Side-chain replacements in an antibody Fv designed against Gp47

The starting design was an antibody Fv, modelled against Gp47 with its heavy-chain loops spanning strands, loops and a helix of the target. Computation alone, without measurement, supplied the structures and judged whether each change strengthened, weakened or preserved binding.

Target: MKLTFDIEPVAQGRPRFSSFGKHTRAYDPPPSAMFKGQLKHMVMPMLPTDFVPYDTAIKVDIAFYRQDKKRLSKSEKELKEKGKYRPVTRPDVDNYAKGVLDALSGIVYTDDNIIVDLHVSKHYSDEPRIEFEIEVI

Starting design: VH: QITLKESGPTLVKPTQTLTLTCTVSGFPLTYLHVNWIRQPPGKALEWLGVIFSNGRTRYNAAFMSRLTITKDNSKNQVVLTMNNMDPVDTATYYCARRDYRYASLSFAYWGQGTLVTVSS VL: DIQMTQSPSSLSASVGDRVTITCKASQDISYRLAWYQQKPGKAPKLLIYDATNRATGVPDRFSGSGYGTDFTFTISSLQPEDIATYFCQQNYHGSRTFGQGTKLEIK

Backbone model:
Amino acid sequence: MKLTFDIEPVAQGRPRFSSFGKHTRAYDPPPSAMFKGQLKHMVMPMLPTDFVPYDTAIKVDIAFYRQDKKRLSKSEKELKEKGKYRPVTRPDVDNYAKGVLDALSGIVYTDDNIIVDLHVSKHYSDEPRIEFEIEVI
Amino acid sequence: QITLKESGPTLVKPTQTLTLTCTVSGFPLTYLHVNWIRQPPGKALEWLGVIFSNGRTRYNAAFMSRLTITKDNSKNQVVLTMNNMDPVDTATYYCARRDYRYASLSFAYWGQGTLVTVSS
Amino acid sequence: DIQMTQSPSSLSASVGDRVTITCKASQDISYRLAWYQQKPGKAPKLLIYDATNRATGVPDRFSGSGYGTDFTFTISSLQPEDIATYFCQQNYHGSRTFGQGTKLEIK
Repeated sequence: MKLTFDIEPVAQGRPRFSSFGKHTRAYDPPPSAMFKGQLKHMVMPMLPTDFVPYDTAIKVDIAFYRQDKKRLSKSEKELKEKGKYRPVTRPDVDNYAKGVLDALSGIVYTDDNIIVDLHVSKHYSDEPRIEFEIEVI
Repeated sequence: QITLKESGPTLVKPTQTLTLTCTVSGFPLTYLHVNWIRQPPGKALEWLGVIFSNGRTRYNAAFMSRLTITKDNSKNQVVLTMNNMDPVDTATYYCARRDYRYASLSFAYWGQGTLVTVSS
Repeated sequence: DIQMTQSPSSLSASVGDRVTITCKASQDISYRLAWYQQKPGKAPKLLIYDATNRATGVPDRFSGSGYGTDFTFTISSLQPEDIATYFCQQNYHGSRTFGQGTKLEIK
């Protein structure tokens, strides 16, 4: 199964904590919570009406396409000409992955613990997006 | 089903401003990149620009001095505004988007198009 | 901008013929090329994406090949309903640009 989300990638932010009386709870910061909610709303109409979440071992590939920089240094322009211009600044690729995997858990697959192979990449593009692919092993 | 439909005037006088609306149905506009493309009669398609899901825009440099693309997410509408229209701007105007099921930037879904004639 | 040059500009062939249309990019666009069919008064219909992949519901007689700058679109056995104009389009970088089109007619 292959899906593309027309959305600017947002990395998983650090958990926040709230204390009400004697309870402490971890929760997502607003940008992460909004992004996960957006992905959930996007993916639901993309799935077949009779879709059953994957529940056996799966392989997942996620490619993150971040908006191109408007200005490039000489060294960055050389890398782009060679097809090697990639994001080397925050957010980190593992934080990008965590946000997507959490959002799709319980919808596309039963739990992210069944993911046995994970490949994640980050890129620049003039078309910001997330490409998601899933395969049964 | 996600659909796109262009609406607006079919006749515009030279120097006037064109305003076209693309109405999106079946999916929230907040999650779509929407493109505008035009086709002059008997000529090649010309990409005008895109409004991204986050509201940022990118325009074809040939048009950017007189082109604005905006959207209203609550109405699921994308609006094309083009100033200082000229008879050479006579074309069929389309809004289009890619298919989320492909890892492709190709335009899989198009509105029916609207012909805009620019004449005195 | 990346220029897309299409050949031929028009073509006439018989039902059952193999039809070939070429598209050249002014720079390397990798596999980021699409082919569209457009019938009079209609919006373009996506046939081929990423140079070689058929869009959903597109018959097997339509195929694409190429990488880099030189691309080919083929109809293996021309059918009467294939009368249309065919366009290539790059989506590799910058403004999305289209070929000038090939008008296909049946003899």

Binder residues carry H: (heavy) or L: (light) and are numbered sequentially along each chain; unprefixed residues belong to Gp47. In CDR-H1, H:Tyr31 lay against helical Gln38, His41 and Met42. In CDR-H3, H:Tyr100 paired its backbone with strand residue Thr4, and H:Arg98 formed a salt bridge with Asp6. H:Arg58 of CDR-H2 and L:Arg96 of CDR-L3 met an acidic loop containing Asp126 and Glu127.

Trial 1 combined H:Y31H with L:R96S and scored far below the starting design. The tyrosine had hydrogen-bonded to His41, and the arginine had formed salt bridges with Asp126 and Glu127, which serine cannot make. No reliable pose emerged, and neither replacement could be blamed individually.

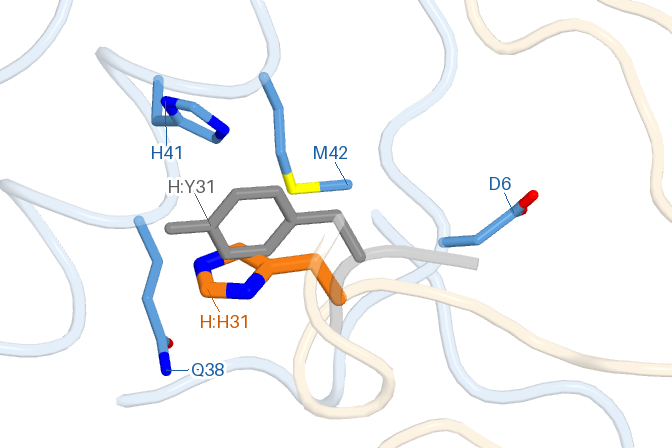
H:Y31H near target Asp6, Gln38, His41 and Met42, with the old side chain gray, the new one orange and target residues blue. Here and below, any dashes link polar atoms that lie close in one sampled model; the description keeps to bonds found in a majority of the models.

In trial 2, H:R58K with H:Y100D was predicted to diminish binding greatly. H:Arg58 had paired with Asp126, while H:Tyr100 had rested on Met46 and hydrogen-bonded to the Pro45 backbone. A carboxylate beside nonpolar methionine may be costly, but the new complex was too uncertain to show this.

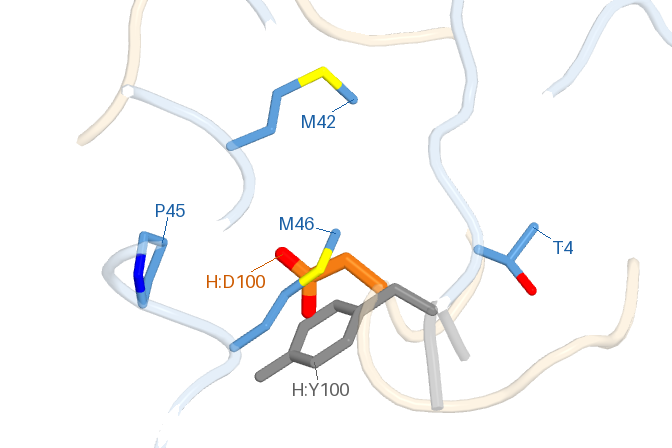
H:Y100D with target Thr4, Met42, Pro45 and Met46.

Trial 3, H:L32A, left predicted affinity about unchanged. Leucine and alanine alike only grazed Asp6, suggesting that this CDR-H1 side chain contributed little. The starting design was retained.

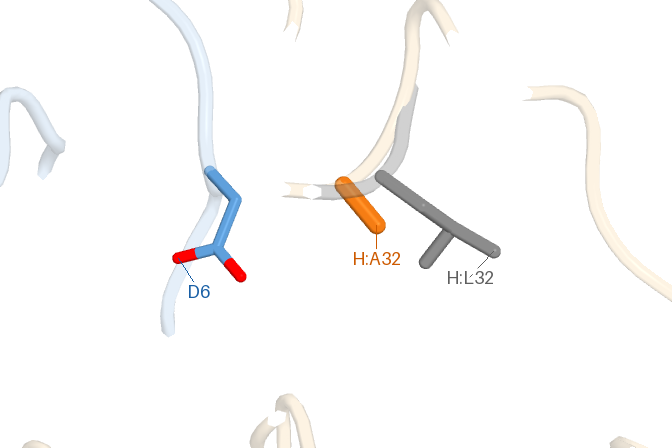
H:L32A beside target Asp6.

Trial 4 paired H:L32A with H:S53T and was favored by the calculation. In CDR-H2, threonine kept serine's hydrogen bond to the Asp6 backbone and also packed against that residue, plausibly through its extra methyl group. Among other shifts, the H:Thr30 backbone bonded to Gln38, and H:Arg98 no longer lay near the like-charged Arg129. Since H:L32A alone had been neutral, threonine probably supplied the gain, although cooperation remained possible. Both replacements were carried forward.

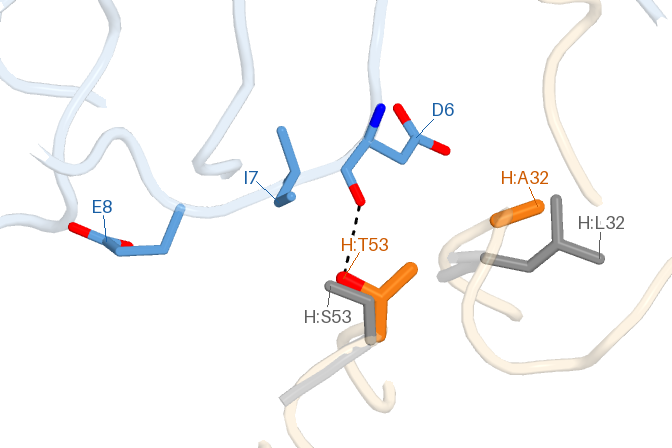
H:S53T and H:L32A with target Asp6, Ile7 and Glu8.

With H:Y31L and L:R96Y in trial 5, predicted affinity fell far below that of the best design so far. The replacements removed an aromatic ring from His41 and Met42 and a positive charge from the acidic loop, and no dependable pose resulted. As in trial 1, either loss could have been responsible.

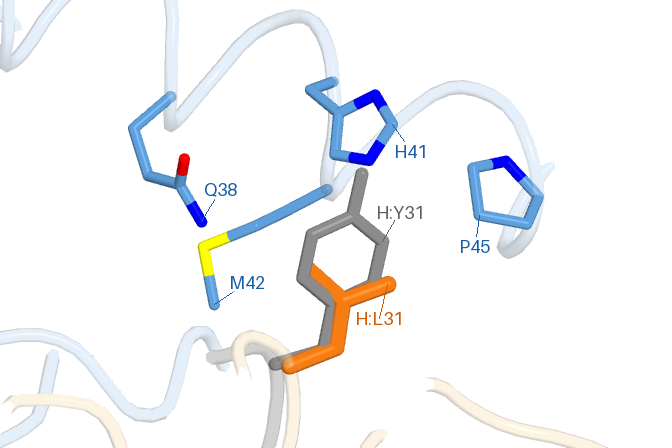
H:Y31L with target Gln38, His41, Met42 and Pro45.

Trial 6 made H:R58K alone, and the calculation disfavored it. Lysine stayed against Asp126 and even formed a salt bridge that arginine lacked in this design, while H:Phe52 lost contact with Gln67. These contacts did not clearly explain the decline.

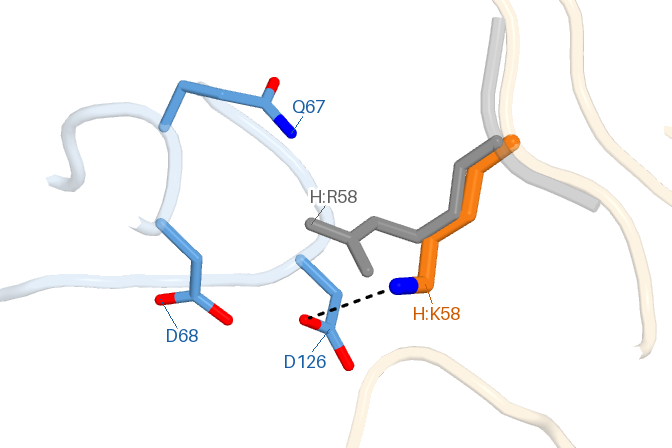
H:R58K with target Gln67, Asp68 and Asp126.

In trial 7, H:Y31F was predicted to boost binding. Tyrosine's hydrogen bond to the His41 backbone disappeared, but phenylalanine remained against His41 and Met42 and also reached Pro45. This largely nonpolar helical patch apparently valued ring packing over a hydroxyl group. The replacement was kept.

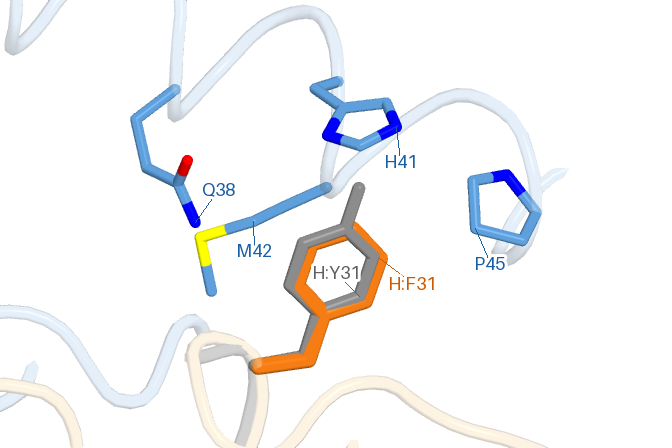
H:Y31F with target Gln38, His41, Met42 and Pro45.

Trial 8, L:G94Y, scored far below the best design so far. The CDR-L3 glycine had hydrogen-bonded to Asp126 through its backbone, whereas tyrosine merely leaned on that residue. H:Arg58 also lost its bond to the Asp126 backbone, and H:Phe31 left Pro45. The bulky ring may have displaced the binder or prevented a loop shape accessible to glycine.

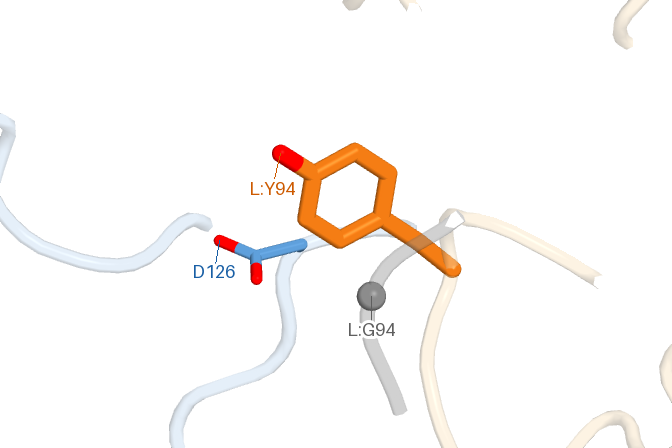
L:G94Y beside target Asp126, with the old binder superimposed on the new pose.

Trial 9 introduced H:Y100F, and predicted affinity held steady. Phenylalanine preserved the backbone pairing with Thr4 and the contact with Met46, and added one with Leu3. The hydroxyl seemed dispensable, but the replacement was not adopted.

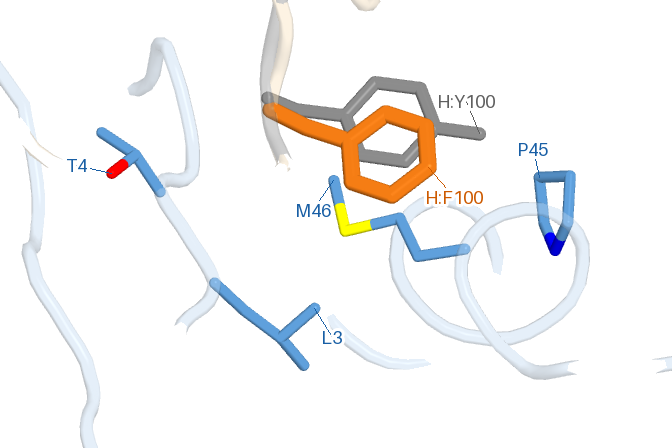
H:Y100F with target Leu3, Thr4, Pro45 and Met46.

With H:A103H in trial 10, predicted affinity rose. This CDR-H3 alanine had only brushed Lys2 and Thr4. Histidine lay against Lys2 and Glu131 and hydrogen-bonded to the backbones of Leu3 and Phe132. Its ring can both donate and accept hydrogen bonds, which probably suited it to bridging these strands. This became the best design so far.

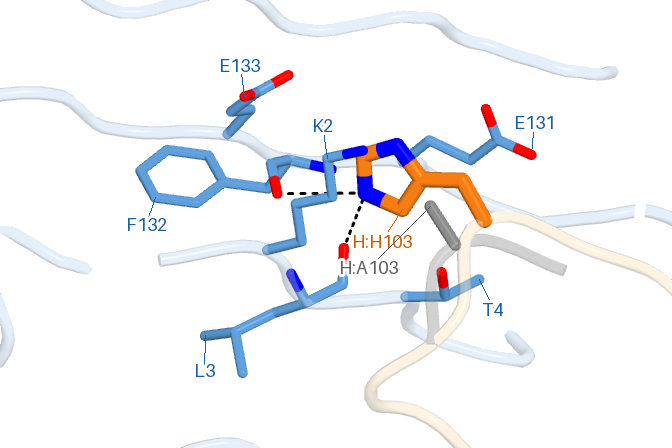
H:A103H with target Lys2, Leu3, Thr4, Glu131, Phe132 and Glu133.

Trial 11 repeated H:Y100F on the updated design and scored about level with it. Either ring contacted Leu3 and Met46, and the backbone bond to Thr4 persisted, again suggesting little role for the hydroxyl. Tyrosine stayed.

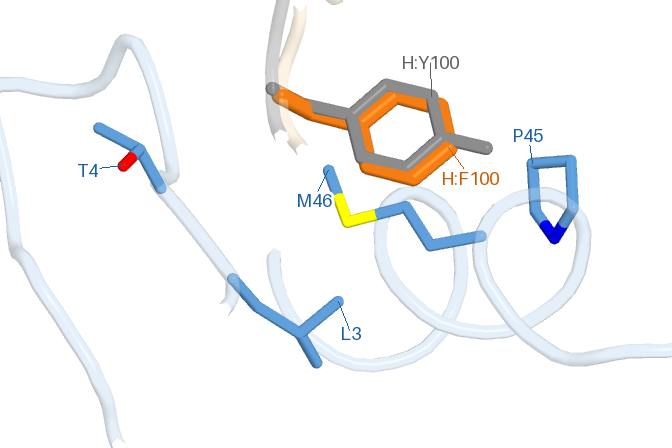
H:Y100F among target Leu3, Thr4, Pro45 and Met46.

Trial 12 joined H:R101D to H:H103L and was strongly disfavored by the calculation. Leucine still lay against Lys2 and Glu131 but lacked histidine's bonds to the strand backbones. Their loss was a plausible cause, although the charge reversal at H:Arg101, which only skimmed Lys2 before and after, could also have contributed.

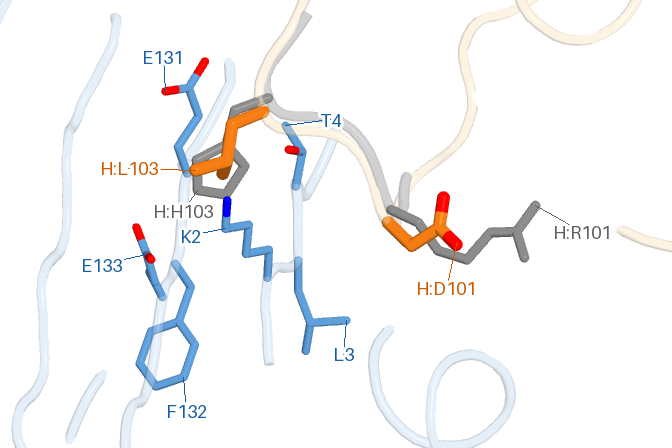
H:H103L and H:R101D with target Lys2, Leu3, Thr4, Glu131, Phe132 and Glu133.

In trial 13, H:S104K with L:Y92N was predicted to diminish binding. Neither original residue had touched the target consistently, nor did the new asparagine. The CDR-H3 lysine gained a hydrogen bond to Tyr65 and a salt bridge with Glu131, but it lay near Arg129, as H:Arg98 now did, and H:Leu105 lost contact with that arginine. Repulsion may have outweighed the new bonds, though the light-chain replacement could have acted indirectly.

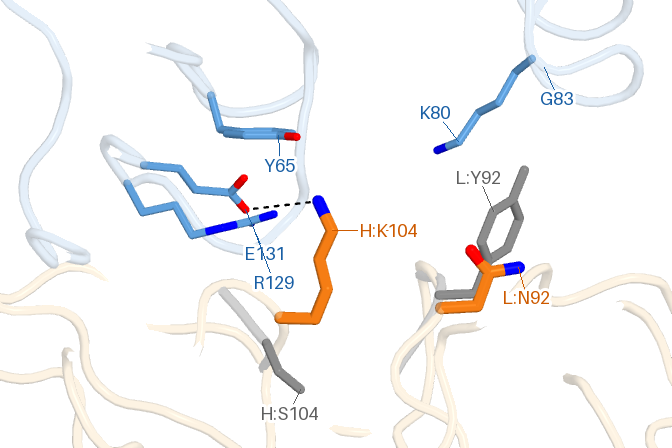
H:S104K and L:Y92N with target Tyr65, Lys80, Gly83, Arg129 and Glu131.

Trial 14, H:R58N, was predicted to preserve binding and was not carried forward. Arginine had rested on Asp126 and bonded to its backbone, whereas asparagine scarcely reached it. Meanwhile, the light chain's backbone bond to Asp126 passed from L:Gly94 to L:His93. With asparagine tolerated and lysine disfavored, positive charge did not appear to be what this position needed.

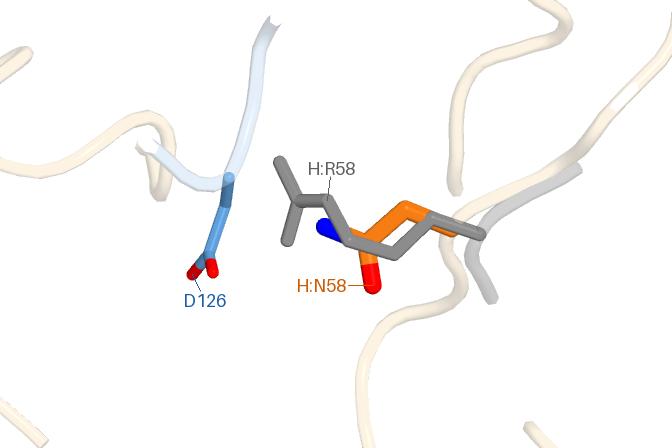
H:R58N beside target Asp126.

Trial 15 combined H:T30H and H:Y100I, and predicted affinity fell sharply. The positions kept their backbone bonds, to Gln38 and Thr4 respectively. Isoleucine touched Met46 but no longer Leu3, and H:Arg98 lost its hydrogen bond to Thr4. A branched side chain may fill this site less well than a ring, but an effect of H:His30 could not be excluded.

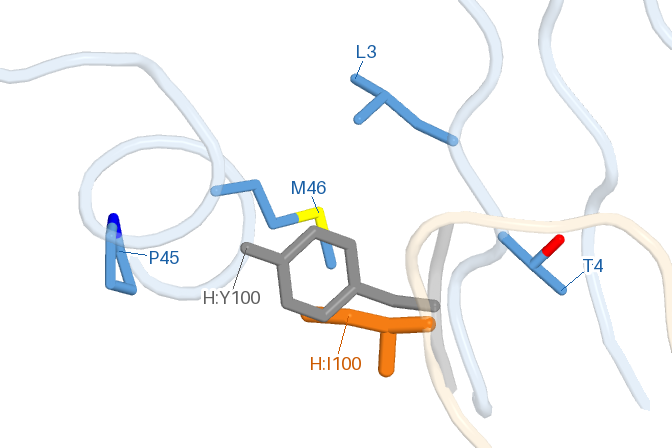
H:Y100I with target Leu3, Thr4, Pro45 and Met46.

The best design overall came from trial 10 and carried H:Y31F, H:L32A, H:S53T and H:A103H. It scored far above the starting design, and its interface was predicted with confidence.

Final design: VH: QITLKESGPTLVKPTQTLTLTCTVSGFPLTFAHVNWIRQPPGKALEWLGVIFTNGRTRYNAAFMSRLTITKDNSKNQVVLTMNNMDPVDTATYYCARRDYRYHSLSFAYWGQGTLVTVSS VL: DIQMTQSPSSLSASVGDRVTITCKASQDISYRLAWYQQKPGKAPKLLIYDATNRATGVPDRFSGSGYGTDFTFTISSLQPEDIATYFCQQNYHGSRTFGQGTKLEIK

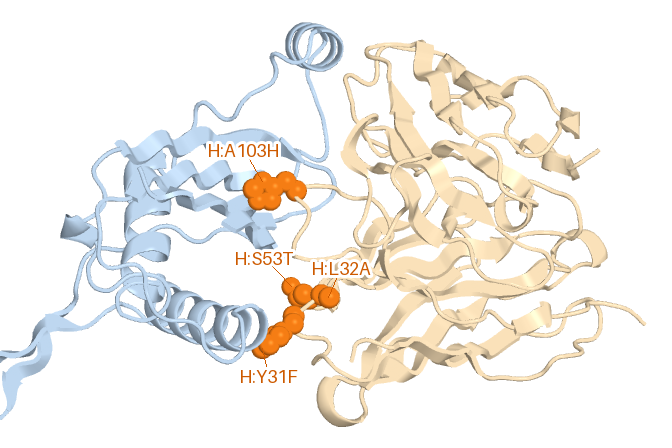
The final complex, with the target pale blue, the binder pale orange and side chains that differ from the start as orange spheres.

Taken together, the predictions favored a nonpolar ring, H:Phe31, on the Gp47 helix; a small hydrogen-bonding residue with some packing surface, H:Thr53, at Asp6; and a polar ring, H:His103, linking the strand backbones. They accepted either H:Tyr100 or H:Phe100 against Leu3 and Met46, with the backbone paired to Thr4. The favored interface also retained salt bridges from H:Arg98 to Asp6 and from L:Arg96 to Glu127, although neither was tested alone. The predictions argued against bulk at L:Gly94 and lysine in place of H:Arg58. Less certainly, because the evidence came from paired replacements, they discouraged removing L:Arg96, substituting nonaromatic residues for H:Phe31, H:Tyr100 or H:His103, and adding positive charge near Arg129.